Scientist: A lone phenylalanine sits among the small and acidic residues of this site on a putative bacterial tRNA (cytidine(34)-2'-O)-methyltransferase.

The target sequence is: MHIVLVEPEIPQNTGSIARLAAATGSPLHLVGELGFSLEDRYLKRAGLDYWPFVDLYTHDDFADFVAEVEPSALFGFSTHAQRSYTEARYNEGDALIFGSESRGLPAELKQSLDPLWHIPMPGTGVRSLNLANAVSIVLYEGLRQLAVV

The starting design, an 86-residue minibinder, is: QFRRFRLFSLKNAEDRSPTYLAFYLEGIFKFAERRLRRARARGASRRERRRIIRQYVRAFYRLFRLIPDRALRRLIRRYIRIVRAQ

How do they meet?

Colleague: The structures and binding effects, however plausible, are all predictions rather than measurements. The binder's first helix lays Tyr20, Phe23 and Tyr24 across a surface that includes the target's Phe62, Val66, Ala67 and Pro71. Farther along, its Lys30 and Arg34 form salt bridges with target aspartates.

Scientist: What does p.Arg4Tyr do? That binder loop arginine only grazes target Glu68.

Colleague: Predicted binding is weaker, and the variant has no reliable bound arrangement. So faint an original contact doesn't explain the loss. The starting sequence remains our working design.

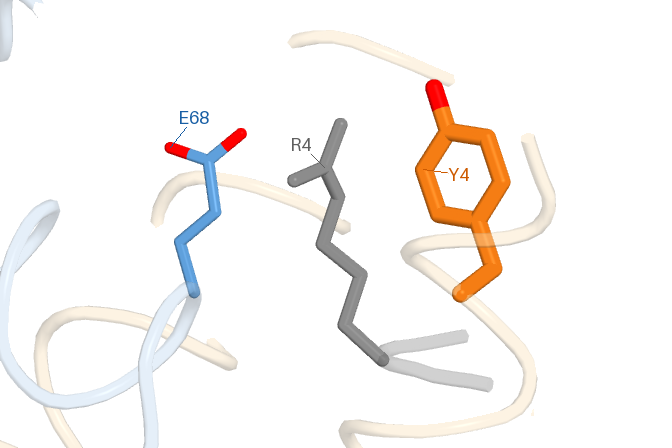
The p.Arg4Tyr variant is overlaid on the earlier pose, with the old side chain gray, the new one orange and target Glu68 blue. Only one of the repeated predictions is pictured each time, with dashes for its possible hydrogen bonds; a bond that most other predictions lack is treated as absent in the text.

Scientist: What about p.Phe23Met with p.Gly27Tyr? Phe23 rests against target Phe62, Ala63, Val66, Leu109 and Ser112, while Gly27 skims Ala63, Asp64 and Ala67.

Colleague: Predicted affinity falls sharply, and the binder can't be placed with confidence. Methionine may fill the hydrophobic patch less well, or tyrosine may crowd the target helix. This pair can't separate those possibilities.

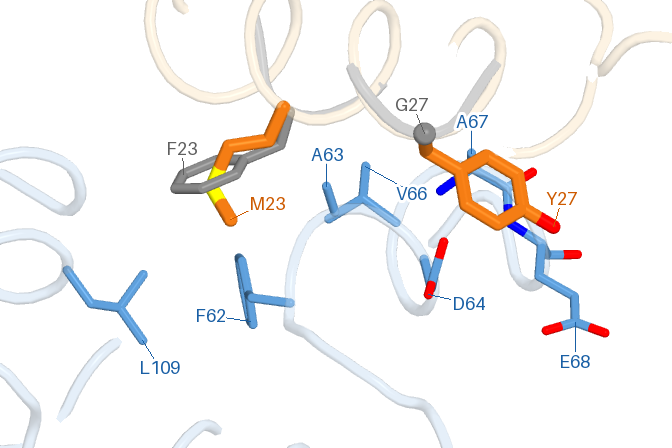
Overlaid on the earlier pose, p.Phe23Met and p.Gly27Tyr appear with target Phe62, Ala63, Val66 and Ala67.

Scientist: And p.Arg4Asn with p.Tyr20Glu? Arg4 brushes target Glu68. Tyr20 contacts target Val66, Pro71 and Leu74 and hydrogen-bonds to the Pro71 backbone.

Colleague: The pair is predicted to be strongly deleterious, with no dependable pose. I suspect the glutamate, which puts a negative charge where a ring covers nonpolar surface, though the loop mutation may contribute.

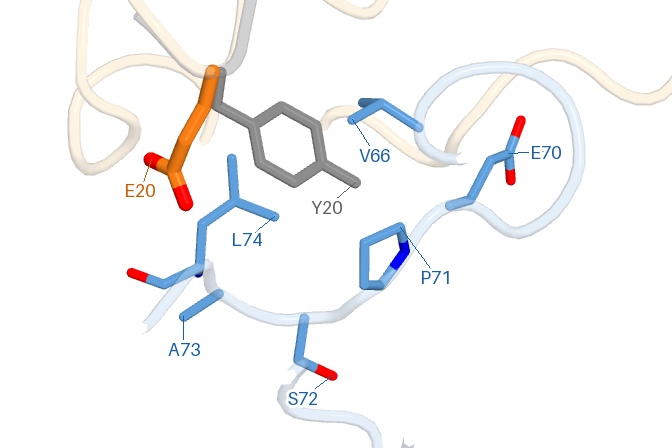
The p.Tyr20Glu mutation is superimposed on the earlier pose beside target Val66, Pro71 and Leu74.

Scientist: How does p.Gly27Asn fare alone, given the glycine's light touch on target Ala63, Asp64 and Ala67?

Colleague: Predicted binding is much weaker, and no convincing complex emerges. The helices probably approach too closely here to admit asparagine, which would also account for trouble with tyrosine. The working design is still the original.

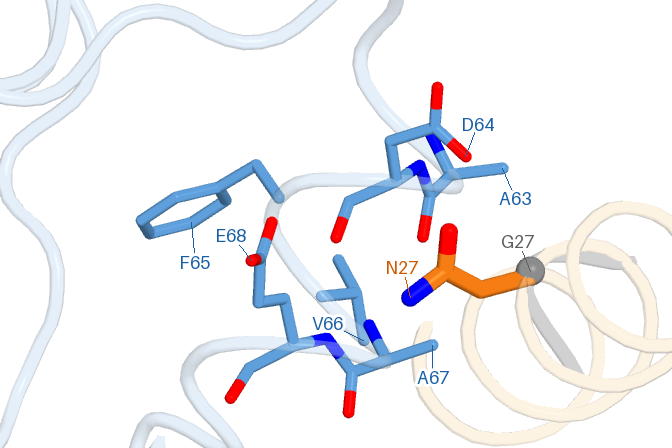
Laid onto the earlier pose, p.Gly27Asn is shown with target Ala63, Asp64 and Ala67.

Scientist: Suppose we combine p.Arg4Lys, p.Tyr24Met, p.Glu26Lys and p.Phe31Tyr. On the target, Arg4 grazes Glu68, and Tyr24 lies against Val66, Ala67 and Glu70, hydrogen-bonding to the last. Glu26 touches Ala63 near the like-charged Asp61, and Phe31 covers Ala67 and Glu68.

Colleague: Predicted affinity decreases greatly, leaving the pose uncertain. Losing the Tyr24 ring and hydroxyl could outweigh any relief of charge repulsion, but no single mutation can be blamed.

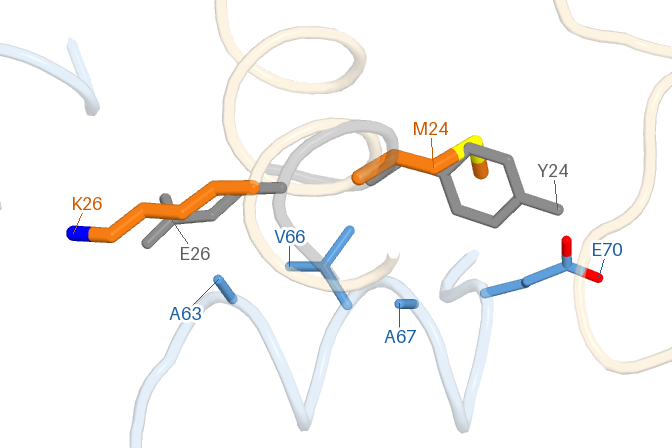
The p.Tyr24Met and p.Glu26Lys mutations are shown with target Ala63, Val66, Ala67 and Glu70.

Scientist: What if p.Phe31His alone replaces that ring over target Ala67 and Glu68?

Colleague: Predicted affinity rises, and this becomes the working design. His31 makes no lasting target contact, but the binder's loop gains some: Phe5 settles on target Ala67, while Ser9 and the Leu10 backbone hydrogen-bond to target Glu70. Removing the phenyl ring may give the loop room to approach.

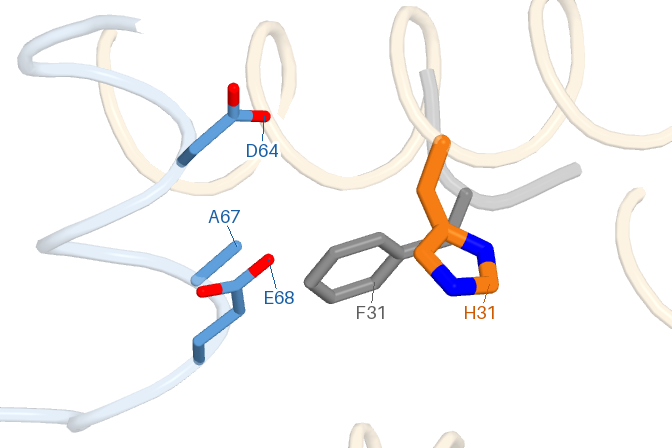
The p.Phe31His mutation appears beside target Asp64, Ala67 and Glu68.

Scientist: Consider p.Phe5Trp, p.Ser9Val, p.Phe23Leu and p.Glu26Pro. Phe5 lies on target Ala67 and Glu68, Ser9 bonds to Glu70, Phe23 fills the Phe62 patch, and Glu26 meets Ala63.

Colleague: Together they are predicted to be deleterious. The binder sits differently, with Trp5 bonding to the backbone of target Glu70 and Pro71. Leu23 reaches target Leu74 and Leu113 but leaves Ala63 and Val66. Valine can't keep serine's hydrogen bond, and proline may strain the helix, so several causes are plausible.

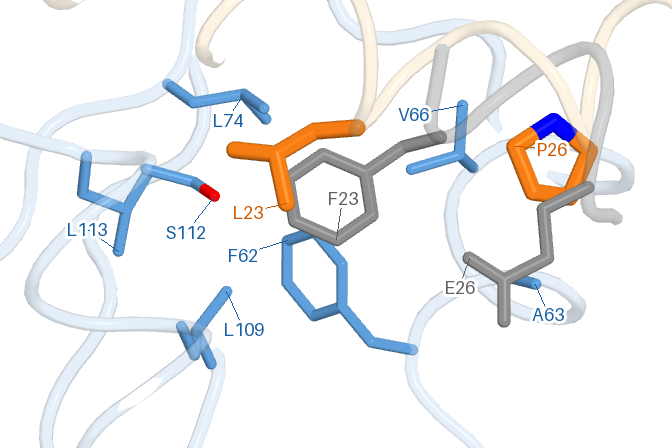
The p.Phe23Leu and p.Glu26Pro mutations are drawn with target Phe62, Ala63, Leu74, Leu109 and Leu113.

Scientist: How about p.Arg16Lys with p.Lys30Arg? Arg16 hydrogen-bonds to the backbone of target Pro71, and Lys30 forms a salt bridge with target Asp61.

Colleague: Predicted binding is stronger, so both carry forward. Lys16 bonds to the backbone of target Pro71 and Ser72. Arg30 lies against target Asp61 and Asp64, pairing with the latter, and Arg34 gains a bridge to target Glu68, although Ser9 and Leu10 lose their bonds to Glu70. Arginine's broad charged group may suit the neighboring aspartates, but this variant doesn't isolate it.

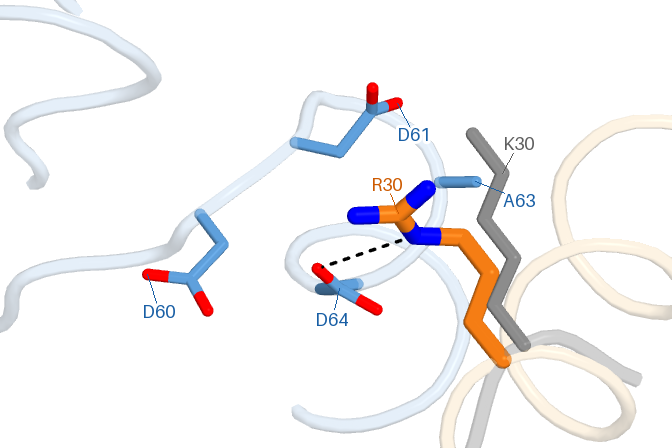
The p.Lys30Arg mutation is shown among target Asp60, Asp61, Ala63 and Asp64.

Scientist: And p.Lys11Pro, where the binder's loop lysine just brushes target Glu70?

Colleague: That is predicted to be beneficial and joins the working design. Proline touches Glu70 just as faintly, so contacts don't explain the gain. It might stiffen the loop in a useful shape.

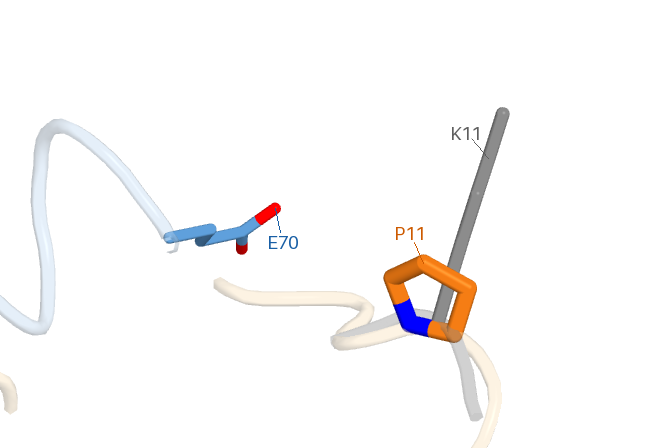
The p.Lys11Pro mutation appears near target Glu70.

Scientist: Binder Thr19 rests on target Ser112 and hydrogen-bonds to its backbone. What happens with p.Thr19His?

Colleague: Predicted affinity decreases, so threonine stays. Histidine still touches Ser112 but loses the hydrogen bond, and Arg30 no longer packs against target Asp64. Threonine's short reach probably places its hydroxyl well for that backbone.

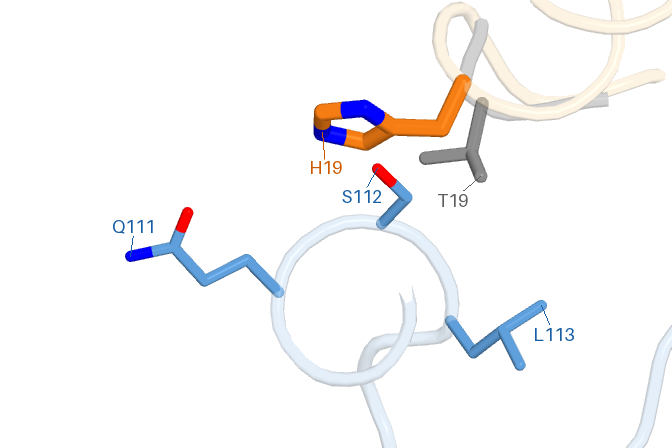
The p.Thr19His mutation is drawn beside target Gln111, Ser112 and Leu113.

Scientist: Take p.Lys16Gln, p.Phe23Tyr, p.Gly27Tyr and p.Ile28Val together. Lys16 bonds to the target's Ser72 backbone, and Phe23 contacts Phe62, Val66, Leu109 and Ser112. Gly27 and Ile28 both skim the target helix around Ala67.

Colleague: Predicted binding is far weaker, with no trustworthy placement. Crowding at position 27 would fit the earlier replacements of that glycine, but the accompanying mutations can't be judged individually.

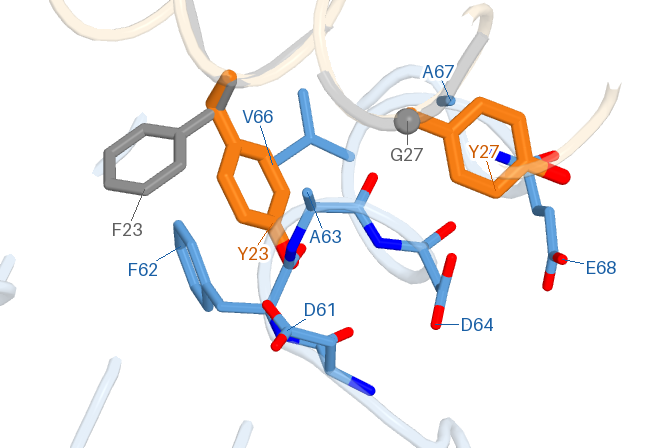
Superimposed on the earlier pose, p.Phe23Tyr and p.Gly27Tyr appear with target Phe62, Ala63, Asp64 and Ala67.

Scientist: What of p.Tyr20Gln with p.Phe23Val? The old rings cover the target's Pro71 and Phe62 patches, and both touch Val66.

Colleague: Predicted affinity falls steeply, and the bound arrangement is unresolved. Glutamine is polar and valine short, so together they probably leave much of that nonpolar surface uncovered.

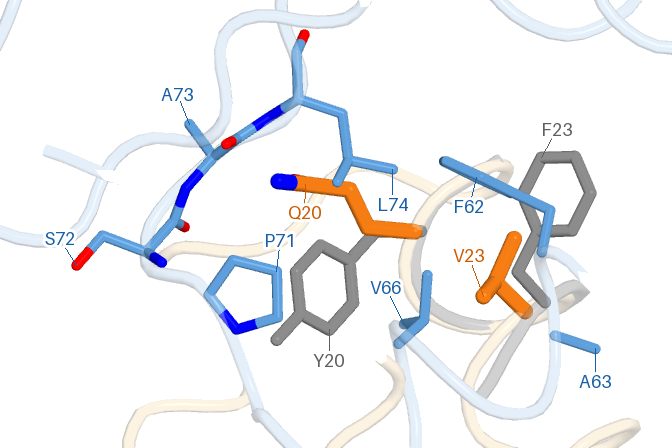
The p.Tyr20Gln and p.Phe23Val mutations are overlaid on the earlier pose near target Phe62, Val66, Pro71 and Leu74.

Scientist: And p.Arg30Lys? In the working design, Arg30 lies against target Asp61 and Asp64 and forms salt bridges with both.

Colleague: The reversal is predicted to be strongly deleterious. Lysine keeps only Asp61. Since the charge is unchanged, arginine's advantage likely comes from its longer reach and its flat guanidinium group, which can span both carboxylates.

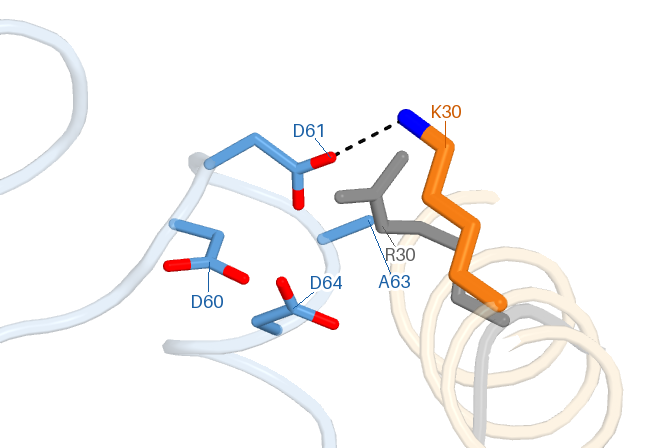
The p.Arg30Lys mutation appears with target Asp60, Asp61, Ala63 and Asp64.

Scientist: Another variant has p.Leu10Lys, p.Thr19Gln, p.Phe23Met and p.Gly27Tyr. On the target, Leu10 touches Glu70, Thr19 bonds to Ser112, Phe23 covers the Phe62 patch, and Gly27 grazes Ala63, Asp64 and Ala67.

Colleague: There is a large decrease in predicted affinity, and no pose is credible. Bulk at position 27 is again a suspect, possibly compounded by losing the Thr19 hydroxyl and Phe23 ring.

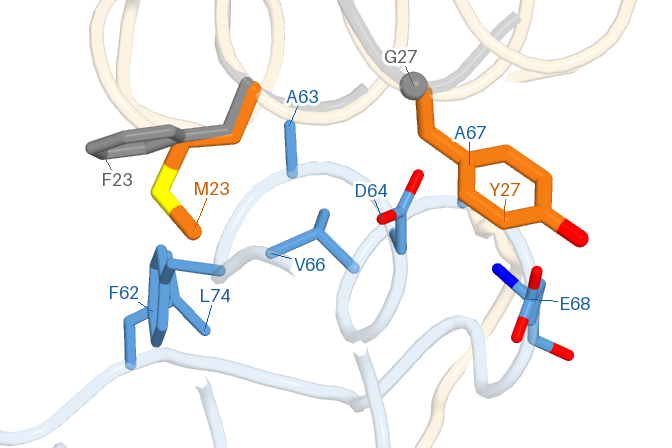
Laid onto the earlier pose, p.Phe23Met and p.Gly27Tyr are shown with target Phe62, Val66, Ala67 and Leu74.

Scientist: What about p.Phe8Leu, p.Asp15Leu, p.Arg30Lys and p.Leu36Ile? Phe8 brushes target Ala67 and Glu70, Arg30 bridges Asp61 and Asp64, and the other two have no persistent target contact.

Colleague: Predicted binding is weaker, so none is kept. Lys30 again holds only Asp61, and the other new residues make no stable contact. Arg34 loses its bridge to target Glu68, while Phe5 gains contact with target Ala67. The lost salt bridges probably matter, though the penalty is smaller than for p.Arg30Lys alone.

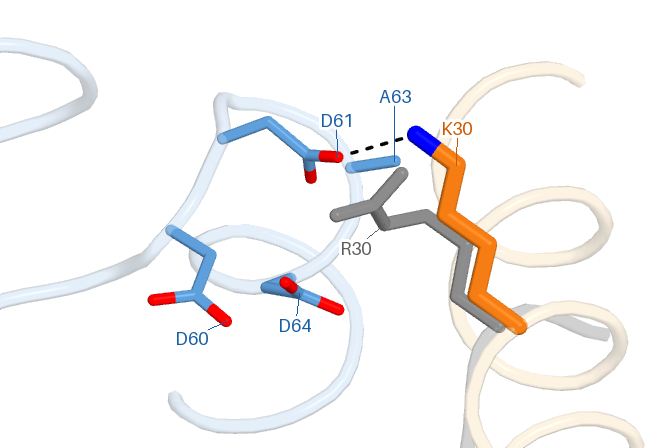
This variant's p.Arg30Lys mutation is drawn near target Asp61 and Asp64.

Scientist: How do p.Phe2Ser, p.Arg4Pro, p.Phe23Tyr and p.Phe64Tyr fare? Of those binder residues, only Phe23 steadily touches the target, at Phe62, Val66, Leu109 and Ser112.

Colleague: Predicted affinity increases, and all four enter the working design. Tyr23 keeps those contacts, adds target Ala63 and hydrogen-bonds to Ser112, while the others still make no steady contact. A ring that also offers a hydroxyl is an appealing explanation, though it isn't isolated. This does suggest that the earlier variant containing Tyr23 suffers from its other mutations.

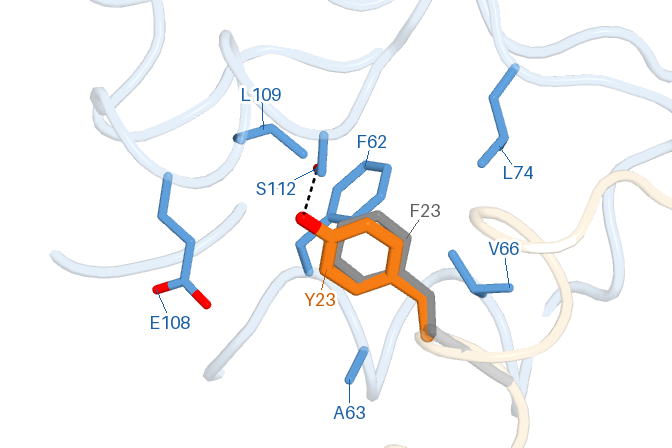
The p.Phe23Tyr mutation is shown with target Phe62, Ala63, Val66, Leu109 and Ser112.

Scientist: And p.Glu14Ala, at a binder loop position without a regular partner on the target?

Colleague: It is predicted to be neutral and isn't adopted. Alanine finds no partner either, which probably explains the lack of effect.

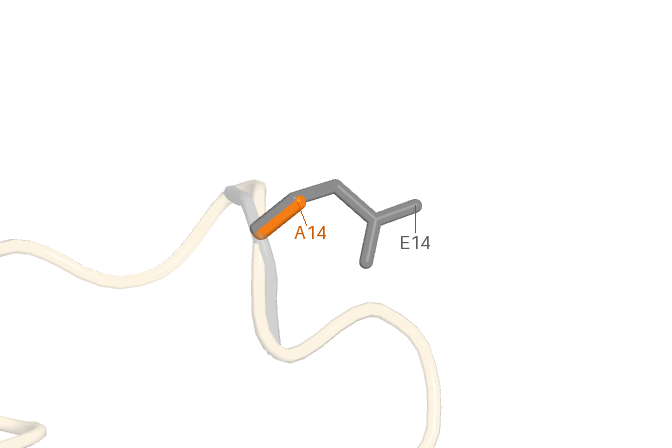
The p.Glu14Ala mutation is shown with no target residue close enough to draw.

Scientist: What does p.Arg35Glu do? That arginine is on the binder's first helix, with no lasting target contact.

Colleague: Predicted affinity is about the same, so Arg35 stays. Glutamate doesn't engage the target either. Even beside Arg34, a charge reversal seems tolerable when the side chain lies outside the interface.

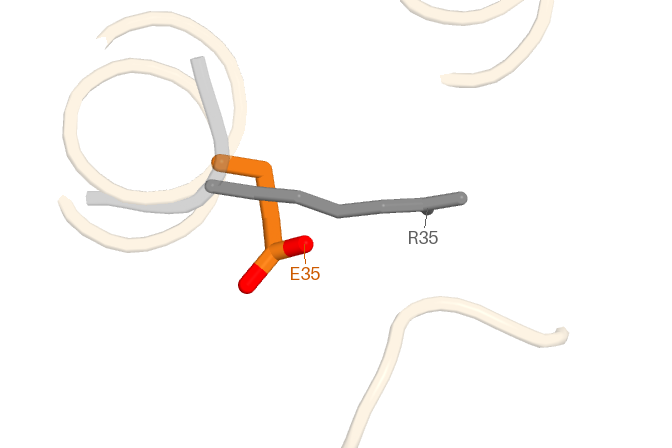
The p.Arg35Glu mutation appears with no target residue within drawing distance.

Scientist: Which design comes out best overall?

Colleague: The one carrying p.Phe2Ser, p.Arg4Pro, p.Lys11Pro, p.Arg16Lys, p.Phe23Tyr, p.Lys30Arg, p.Phe31His and p.Phe64Tyr. Its predicted binding is far stronger than the starting design's, and its interface is modelled with confidence.

Its sequence is: QSRPFRLFSLPNAEDKSPTYLAYYLEGIFRHAERRLRRARARGASRRERRRIIRQYVRAFYRLYRLIPDRALRRLIRRYIRIVRAQ

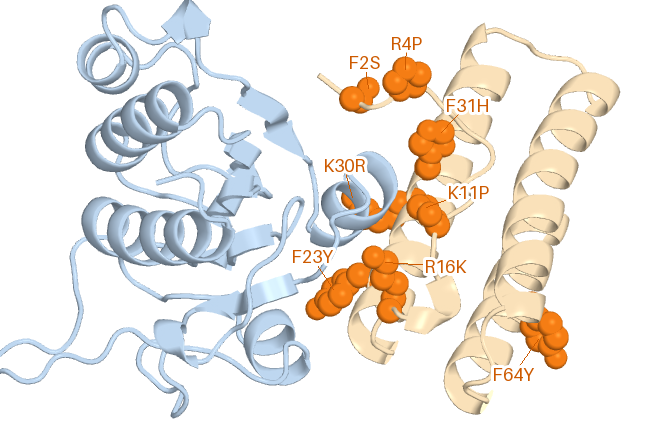
The whole final complex shows the target in pale blue and the binder in pale orange, with side chains that differ from the start as orange spheres.

Scientist: So what does this target want from a binder?

Colleague: The predictions favor a helix with aromatic rings at positions 20, 23 and 24 around target Val66. Tyrosines there cover nonpolar surface while hydrogen-bonding to the target's Pro71 backbone, Ser112 and Glu70, respectively. Alongside them, Thr19 and Lys16 bond to the target backbone, and arginines at 30 and 34 meet the acidic stretch of Asp61, Asp64 and Glu68. Histidine at 31 and proline at 11 are also favored, perhaps through their effects on the binder's loop.

The predictions argue against lysine at 30, histidine at 19 and, on the evidence of combined mutations, nonaromatic replacements for the central rings. They also favor keeping glycine at 27, where the close approach to the target helix seems to leave no room for asparagine or tyrosine.